# Side-chain substitutions in a nanobody against a DUF222 domain-containing protein

The target is a DUF222 domain-containing protein from Actinomycetes: MTSFAGWSAAELTALAKALHEARFAHEPNDSLVWQSPTVIDLHVAALQELERRRPRRPGSGAPSNGERWLRWRGRPEQEVVVRNLARDPELLQRCRDEGAPFVRALLRPFILEDADVDAILSQARATDRWPDGDADSDERTPAP

The starting nanobody, numbered sequentially along its chain: EVQLVESGGGLVQAGGSLRLSCVASGIDIKNDYLAWYRQPPGNERDWVATIWGDWTGYADSVKGRFTVSRDNAKNTLYLQMNSLEPEDTATYYCWDFFGRIWGQGTLVTVSS

A model of the two together, with the target as the first chain:
């Protein structure tokens, strides 16, 4: 279990941002990073600790959003995830074989409904991605 | 230490336009993950738009009418709202995903 005793809110924020970018910003090309259970667990733990530390809201005008900020629908991260799955046929096949629980675990801490999982997998399959790059495949259908 | 301050709300007639601002302090918003939410009277807070780096996302109800943007020099997030409808009446909040902080909100009232 990761302990954040002694970490400031600023340090945790920087860590959460770095892990989010490593998983979702741009096109992570290294499966050791974007799908790593260790990276995912640390990212989730940092966000959970930040939420635990969030100031009390009595007397503030700002209402709590609960889990709404974690809902997947409409998020920009979907484009990156679809491209990463399209470029990794073995992982995409594992997503199909193990189904929605595996996809949800891969994309923690986000909250995905079944329709969100279906959309990701459908879009990844529709992308015509050549599994091995050679000179001729570079001019074929690019990932979306 | 991180603060978000919304402004630009007010009364506007249906079909009109309004631009909301969210001035950030204590963080640099360049490439940050920021969002607009709105809370219609008597209802829960709903997502409106997100900007993260150069990437944007919009709720279906506002696509084509609203545009989220940022001005890094002013450390300010914007929401340009066009073709406003009475259903857009709400208190609008900006949200910093990584800082886990809301602004105080700015009220937009769209009259027919």
């Amino acid at each position: 279990m990761t302990s954040f005793a002694g970490w400031s809110a600023a340090e945790l924020t920087a860590l959460a941002k770095a892990l989010h970018e490593a998983r979702f910003a741009h096109e992570p090309n290294d499966s050791l990073v974007w799908q790593s259970p260790t990276v995912i667990d640390l990212h989730v733990a940092a966000l959970q600790e930040l939420e635990r530390r969030r100031p009390r809201r009595p007397g503030s005008g700002a209402p709590s959003n609960g889990e709404r900020w974690l809902r997947w629908r409409g998020r920009p991260e979907q484009e990156v995830v679809v491209r990463n799955l399209a470029r990794d046929p073995e992982l995409l096949q594992r997503c199909r074989d193990e189904g929605a629980p595996f996809v949800r675990a891969l994309l923690r801490p986000f909250i995905l409904e079944d329709a969100d999982v279906d959309a990701i997998l459908s879009q990844a399959r529709a992308t015509d991605r050549w599994p091995d790059g050679d000179a001729d495949s570079d001019e074929r259908t690019p990932a979306p | 230490e991180v603060q978000l301050v919304e402004s630009g709300g007010g009364l506007v007639q249906a079909g009109g336009s309004l631009r909301l601002s969210c001035v950030a302090s204590g963080i640099d918003i360049k490439n940050d993950y920021l969002a607009w939410y709105r809370q219609p009277p008597g209802n829960e807070r709903d997502w409106v738009a997100t900007i993260w780096g150069d990437w944007t996302g919009y709720a279906d109800s506002v696509k084509g009418r609203f545009t989220v943007s940022r001005d890094n020099a002013k450390n300010t997030l914007y929401l340009q709202m066009n073709s406003l409808e009475p259903e857009d009446t709400a208190t609008y909040y900006c949200w910093d995903f990584f800082g886990r902080i809301w602004g105080q909100g700015t009220l937009v009232t769209v009259s027919s």

None of these binders has been made or assayed; all structures and binding effects are computed predictions.

## Round 1: R100→M

With R100→M in CDR3, the modelled interface improves. The arginine forms a salt bridge with target E51 and lies against L50, R54 and W69. Methionine gives up the bridge and the R54 contact but packs against target L47, L50, E51 and W69. A flexible, nonpolar chain probably suits this leucine-rich helical surface better than a charged one. The M100 design becomes the reference, the standard for comparison and the base for further substitutions.

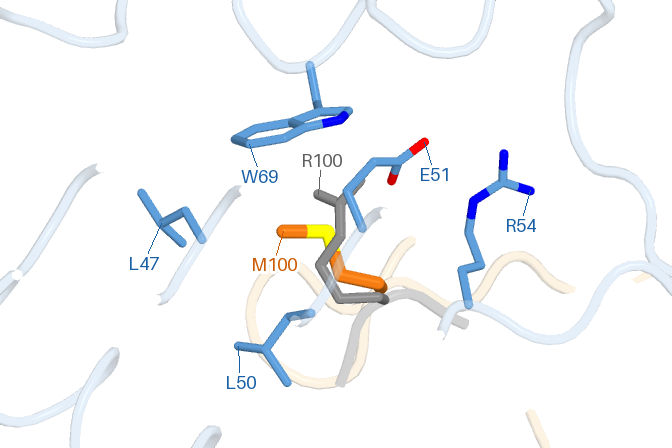
R100→M beside target L47, L50, E51, R54 and W69, with the old side chain gray, the new one orange and target residues blue. Here and below, any dashes link polar atoms that lie close in one sampled model; the description keeps to bonds found in a majority of the models.

## Round 2: F97→L

F97→L, also in CDR3, is strongly disfavored by the calculation. The phenyl ring sits among target H20, L47, W69 and F110, whereas leucine only grazes H20 and L47. Framework Y93 and W102 also lose their contacts with the target's G61–A62 loop. In this background, the smaller side chain appears to leave the binder poorly seated, so F97 stays.

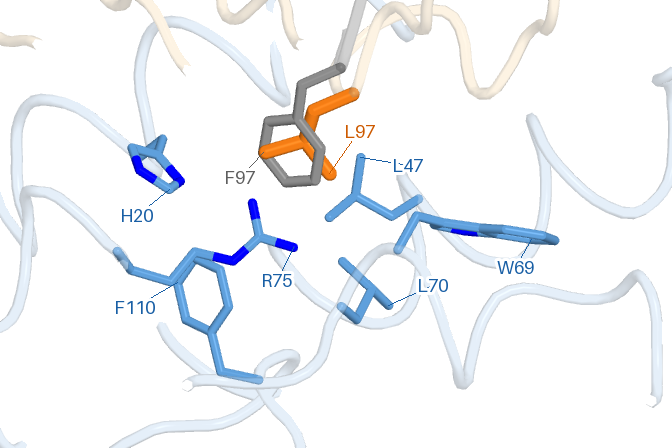
F97→L with target H20, L47, W69, L70, R75 and F110.

## Round 3: F97→V

The F97→V variant underperforms badly in silico. The calculation finds no reliable binding arrangement, so no new contacts can be described. Valine is short and branches next to the backbone, and it plausibly cannot span the hydrophobic site between target L47 and W69.

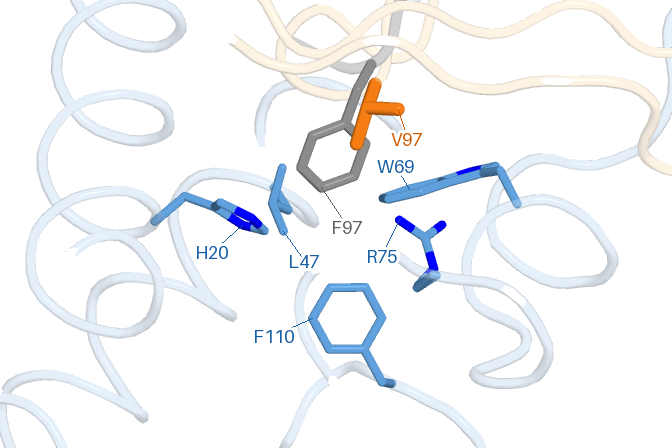
F97→V with target H20, L47, W69, R75 and F110.

## Round 4: W52→S, W55→T and M100→L

Combining W52→S and W55→T in CDR2 with M100→L in CDR3 gives much lower predicted affinity, and the binder's placement becomes uncertain. In the reference, W52 covers target H20, F24, A25 and E77, and W55 rests on V80. Small polar residues cannot supply so much surface, a likely cost, although the effect of L100 cannot be separated from theirs.

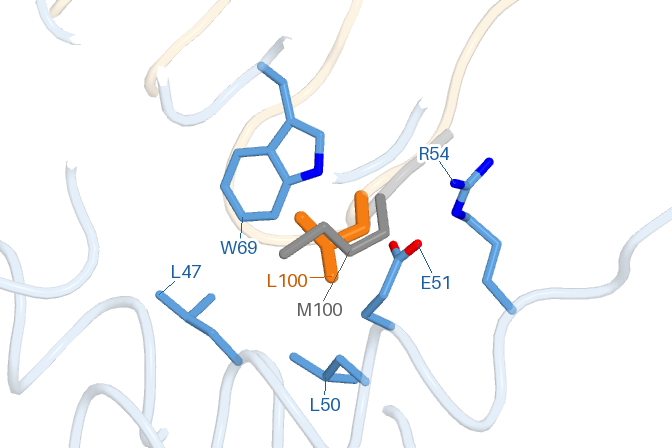
M100→L with target L47, L50, E51, R54 and W69.

## Round 5: F97→L and M100→F

When F97→L is paired with M100→F, the modelled interface deteriorates sharply and no dependable complex emerges. Both original side chains touch target L47 and W69, but shifting the aromatic ring from one position to the other evidently fails to preserve the fit. F97→L is already costly in this reference, so little can be inferred about F100.

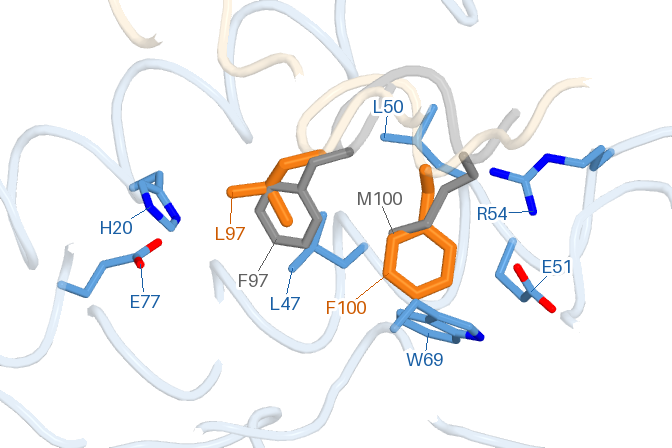
M100→F and F97→L with target H20, L47, L50, E51, R54, W69 and E77.

## Round 6: F98→K and M100→K

The calculation heavily disfavors the CDR3 pair F98→K and M100→K, leaving the binding mode unresolved. Reference F98 lies along target A16, K17 and H20, and M100 against L47 and L50. The lysines would bring positive charges near target K17 and R54 while weakening the nonpolar packing. Either substitution could be responsible.

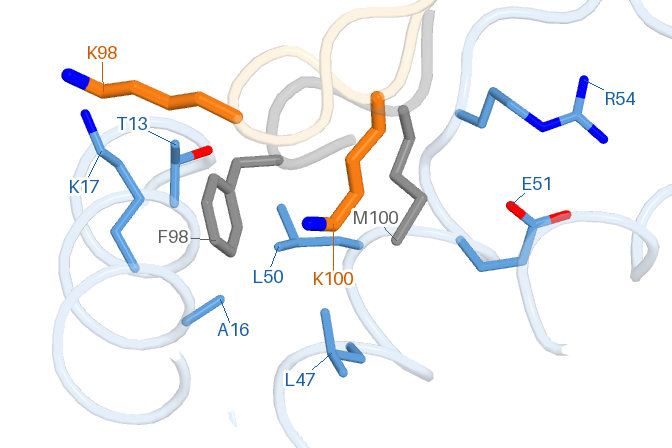
M100→K and F98→K, overlaid on the earlier design's pose, with target T13, A16, K17, L47, L50, E51 and R54.

## Round 7: W55→R

Predicted affinity is higher with W55→R in CDR2. Tryptophan contacts only target V80. Arginine keeps that contact, adds P76 and hydrogen-bonds to the backbone of A25, suggesting that this site rewards a long nonpolar stem with a donor at its tip. Elsewhere, binder Y33 loses its hydrogen bond to target R75, while framework Y37 gains bonds to R75 and the W69 backbone. R55 joins M100 in the reference.

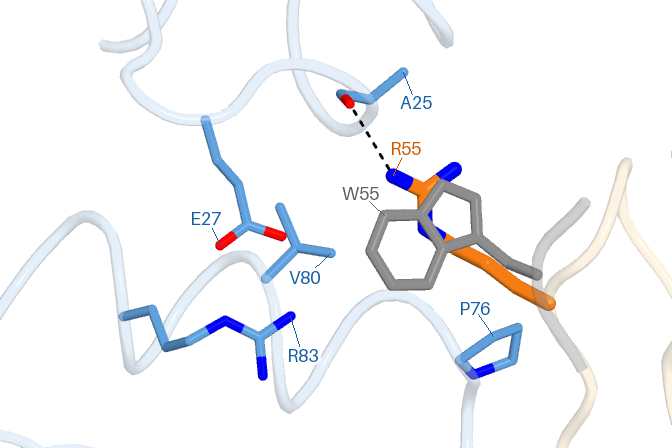
W55→R with target A25, E27, P76, V80 and R83.

## Round 8: W95→V and M100→I

W95→V and M100→I, both in CDR3, together fall far below the reference in silico. W95 packs against target W69, but valine makes no lasting contact. Isoleucine retains target L50 and touches R54, yet loses L47 and E51. Binder Y33 also comes away from target H20 and E77. Shortening both side chains seems to loosen the interface beyond CDR3, though their separate shares are unknown.

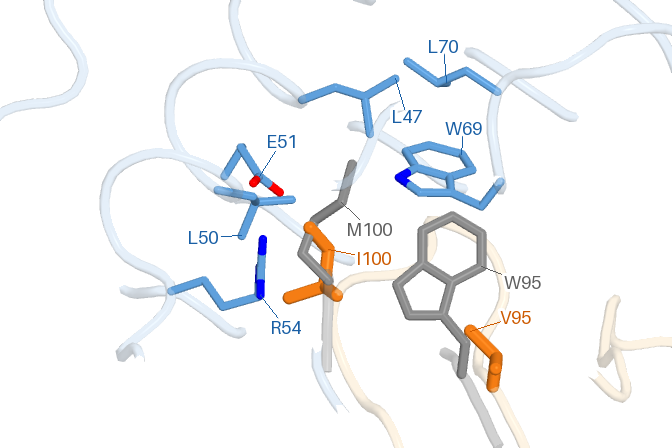
M100→I and W95→V with target L47, L50, E51, R54, W69 and L70.

## Round 9: F98→L

The modelled interface deteriorates with F98→L in CDR3. Phenylalanine extends across target A16, K17 and H20, whereas leucine reaches only A16. Salt bridges appear from binder D32 to target K17 and from binder D60 to target R73, but they do not compensate. The ring's broad, flat face probably matters against this helix.

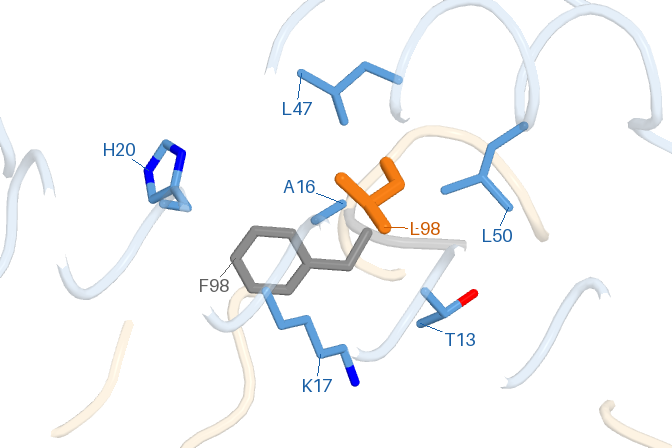
F98→L with target T13, A16, K17, H20, L47 and L50.

## Round 10: G53→L and F97→L

The variant carrying G53→L in CDR2 and F97→L in CDR3 outperforms the reference in silico. G53 has no stable target contact, and L53 only brushes target E21 and A25. L97 gives up the ring's contact with target H20 but holds L47 and L70, a natural match between aliphatic side chains.

The contrast with round 2 shows that a substitution's effect depends on its surroundings: L97 now has R55 and L53 for company. The contacts do not reveal which makes the difference, or explain the gain. Both leucines are carried forward.

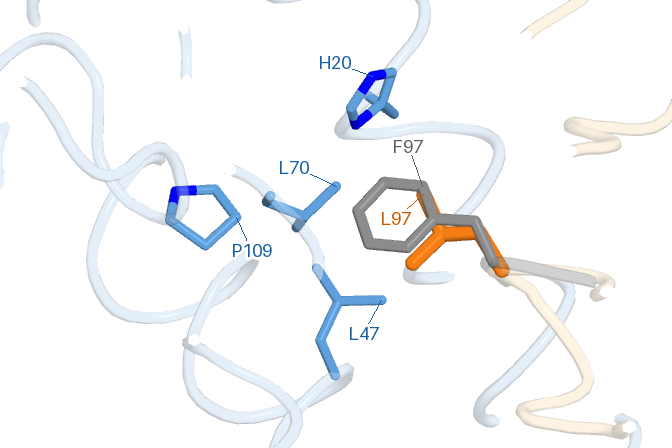
F97→L with target H20, L47, L70 and P109.

## Round 11: R55→Y, Y58→Q and M100→F

R55→Y and Y58→Q in CDR2, made with M100→F in CDR3, lower the predicted affinity. Y55 packs on target P76 and V80, and F100 meets the same target residues as methionine: L47, L50 and E51. The clearest loss is the backbone-to-backbone hydrogen bond from Y58 to target G74, which Q58 merely skims. That may contribute, but no substitution is isolated here.

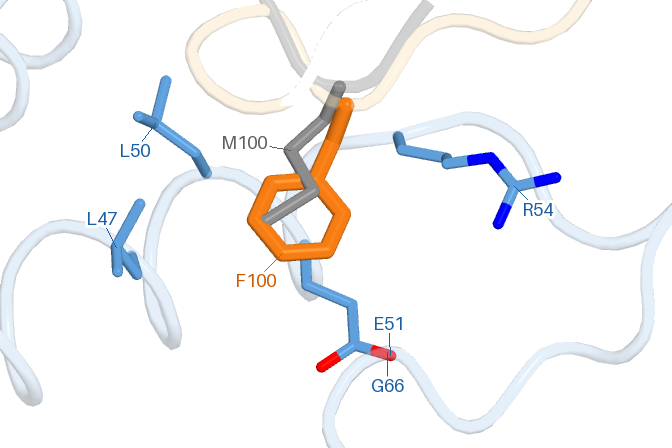
M100→F with target L47, L50, E51, R54 and G66.

## Round 12: L53→N, R55→S and G57→N

A CDR2 bearing L53→N, R55→S and G57→N is markedly disfavored by the calculation. N53 loses even leucine's light contact, and S55 no longer reaches target V80. N57 packs against target G74 and P76 more closely than glycine does, yet binder W47 and T50 let go of the intervening R75. Added bulk at 57 may disturb that segment, while the shorter S55 forfeits packing.

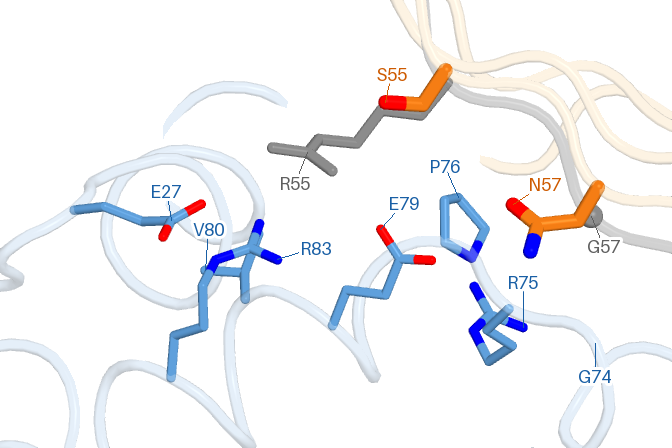
R55→S and G57→N with target E27, G74, R75, P76, E79, V80 and R83.

## Round 13: G57→R, Y58→F and W95→F

Predicted affinity drops steeply with G57→R and Y58→F in CDR2 plus W95→F in CDR3. R57 gains packing on target G74 and P76 and a salt bridge to E79, and F95 still touches W69. However, F58 lacks the backbone bond to target G74, and binder W47 and T50 again release R75. The resemblance to round 12 suggests that there is little room for a side chain at 57, though neither round tests this alone.

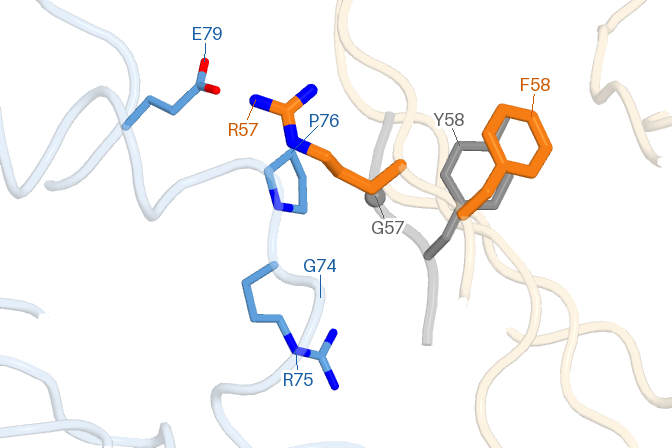
G57→R and Y58→F with target G74, R75, P76 and E79.

## Round 14: D28→T, D32→P and G99→E

The calculation favors D28→T and D32→P in CDR1 combined with G99→E in CDR3. G99 only approaches target T13. E99 packs against and hydrogen-bonds to T13, and engages target R54 through a salt bridge and its own backbone. Neither T28 nor P32 makes a stable contact, but nearby I29 settles onto target T13 and K17. The glutamate offers the most direct explanation, although a reshaped CDR1 may share the credit. All three enter the reference.

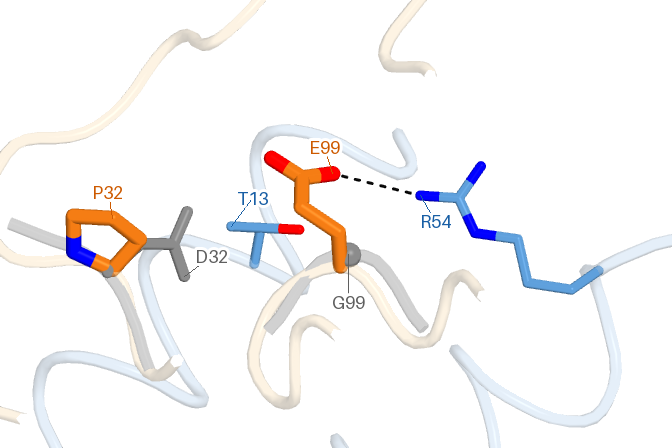
G99→E and D32→P with target T13 and R54.

## Round 15: F98→M

With F98→M in CDR3, the design underperforms by a wide margin in silico. Methionine still touches target A16, K17 and H20, but the backbone hydrogen bond to T13 disappears. Binder L97 also loses target L70, and W102 loses W69. Together with round 9, this suggests that the rigid ring positions CDR3 in a way that aliphatic replacements do not.

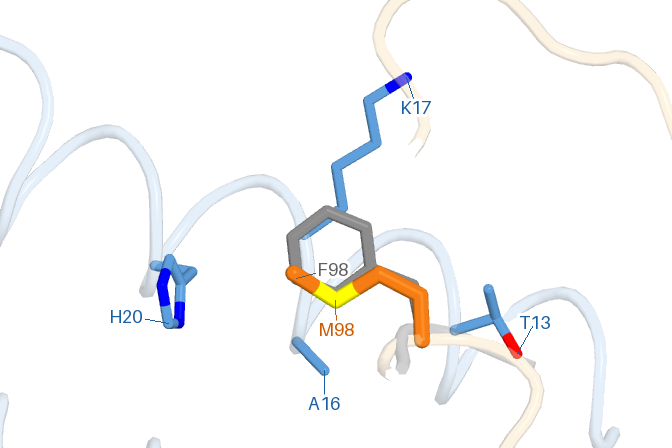
F98→M with target T13, A16, K17 and H20.

## Round 16: Y33→F

Y33→F in CDR1 makes the modelled interface deteriorate severely. Tyrosine packs against target H20 and E77 and hydrogen-bonds to E77. Without the hydroxyl, the ring leaves H20 and lies against target R75, P76 and E77, while binder Y37 loses its bonds to R75 and the W69 backbone. The hydroxyl appears to hold the ring in place and thereby support neighboring contacts.

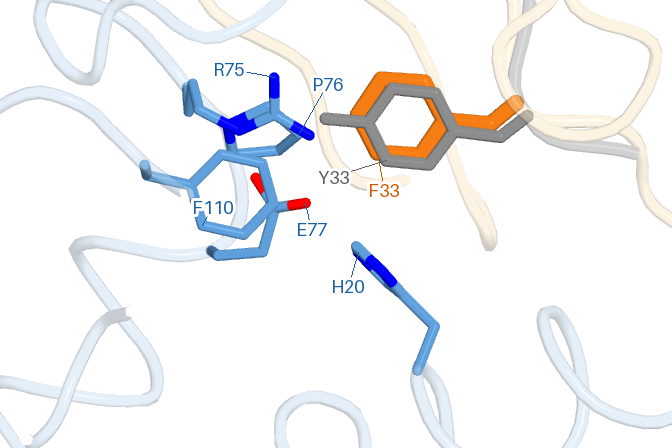
Y33→F with target H20, R75, P76, E77 and F110.

## Round 17: Y58→R

Y58→R in CDR2 leaves predicted affinity essentially unchanged. Both residues make the same backbone-to-backbone hydrogen bond with target G74. That bond needs no particular side-chain group, which probably explains why so different a residue is tolerated. The reference keeps Y58.

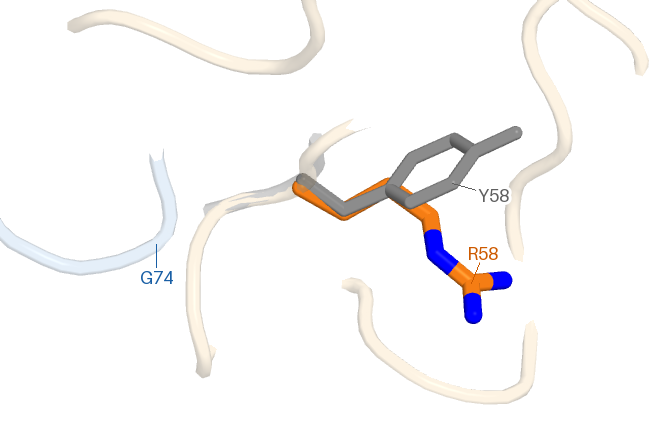
Y58→R with target G74.

## The resulting design

The best design is that of round 14, carrying D28→T, D32→P, G53→L, W55→R, F97→L, G99→E and R100→M. It far outperforms the starting nanobody in silico, and its interface is predicted with confidence.

Its sequence is: EVQLVESGGGLVQAGGSLRLSCVASGITIKNPYLAWYRQPPGNERDWVATIWLDRTGYADSVKGRFTVSRDNAKNTLYLQMNSLEPEDTATYYCWDLFEMIWGQGTLVTVSS

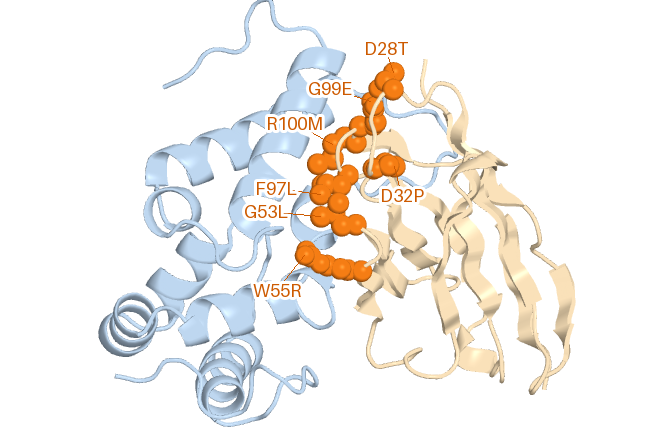
The whole final complex, with the target pale blue, the binder pale orange and side chains that differ from the start as orange spheres.

## What the predictions favor against this target

The predictions favor a largely nonpolar CDR3: F98 against target A16, K17 and H20, M100 against L47 and L50, and W95 beside W69. Position 97 takes phenylalanine or, in the right context, leucine. At the edge of this patch, E99 complements target T13 and R54.

Outside CDR3, Y33 needs its hydroxyl for target E77, W52 supplies broad aromatic coverage from H20 to A25, and R55 links V80 to the A25 backbone. Binder Y37, W47, T50 and the backbone of residue 58 hold the target's G74–R75 segment.

The calculations argue against replacing F98 with an aliphatic residue, stripping the hydroxyl from Y33 or shrinking position 97 to valine. With less certainty, since these come from combined substitutions, they also discourage lysines at 98 and 100, small residues at 52, 55 and 95, and a side chain at 57. A new salt bridge is not enough by itself when the surrounding packing and hydrogen bonds are lost.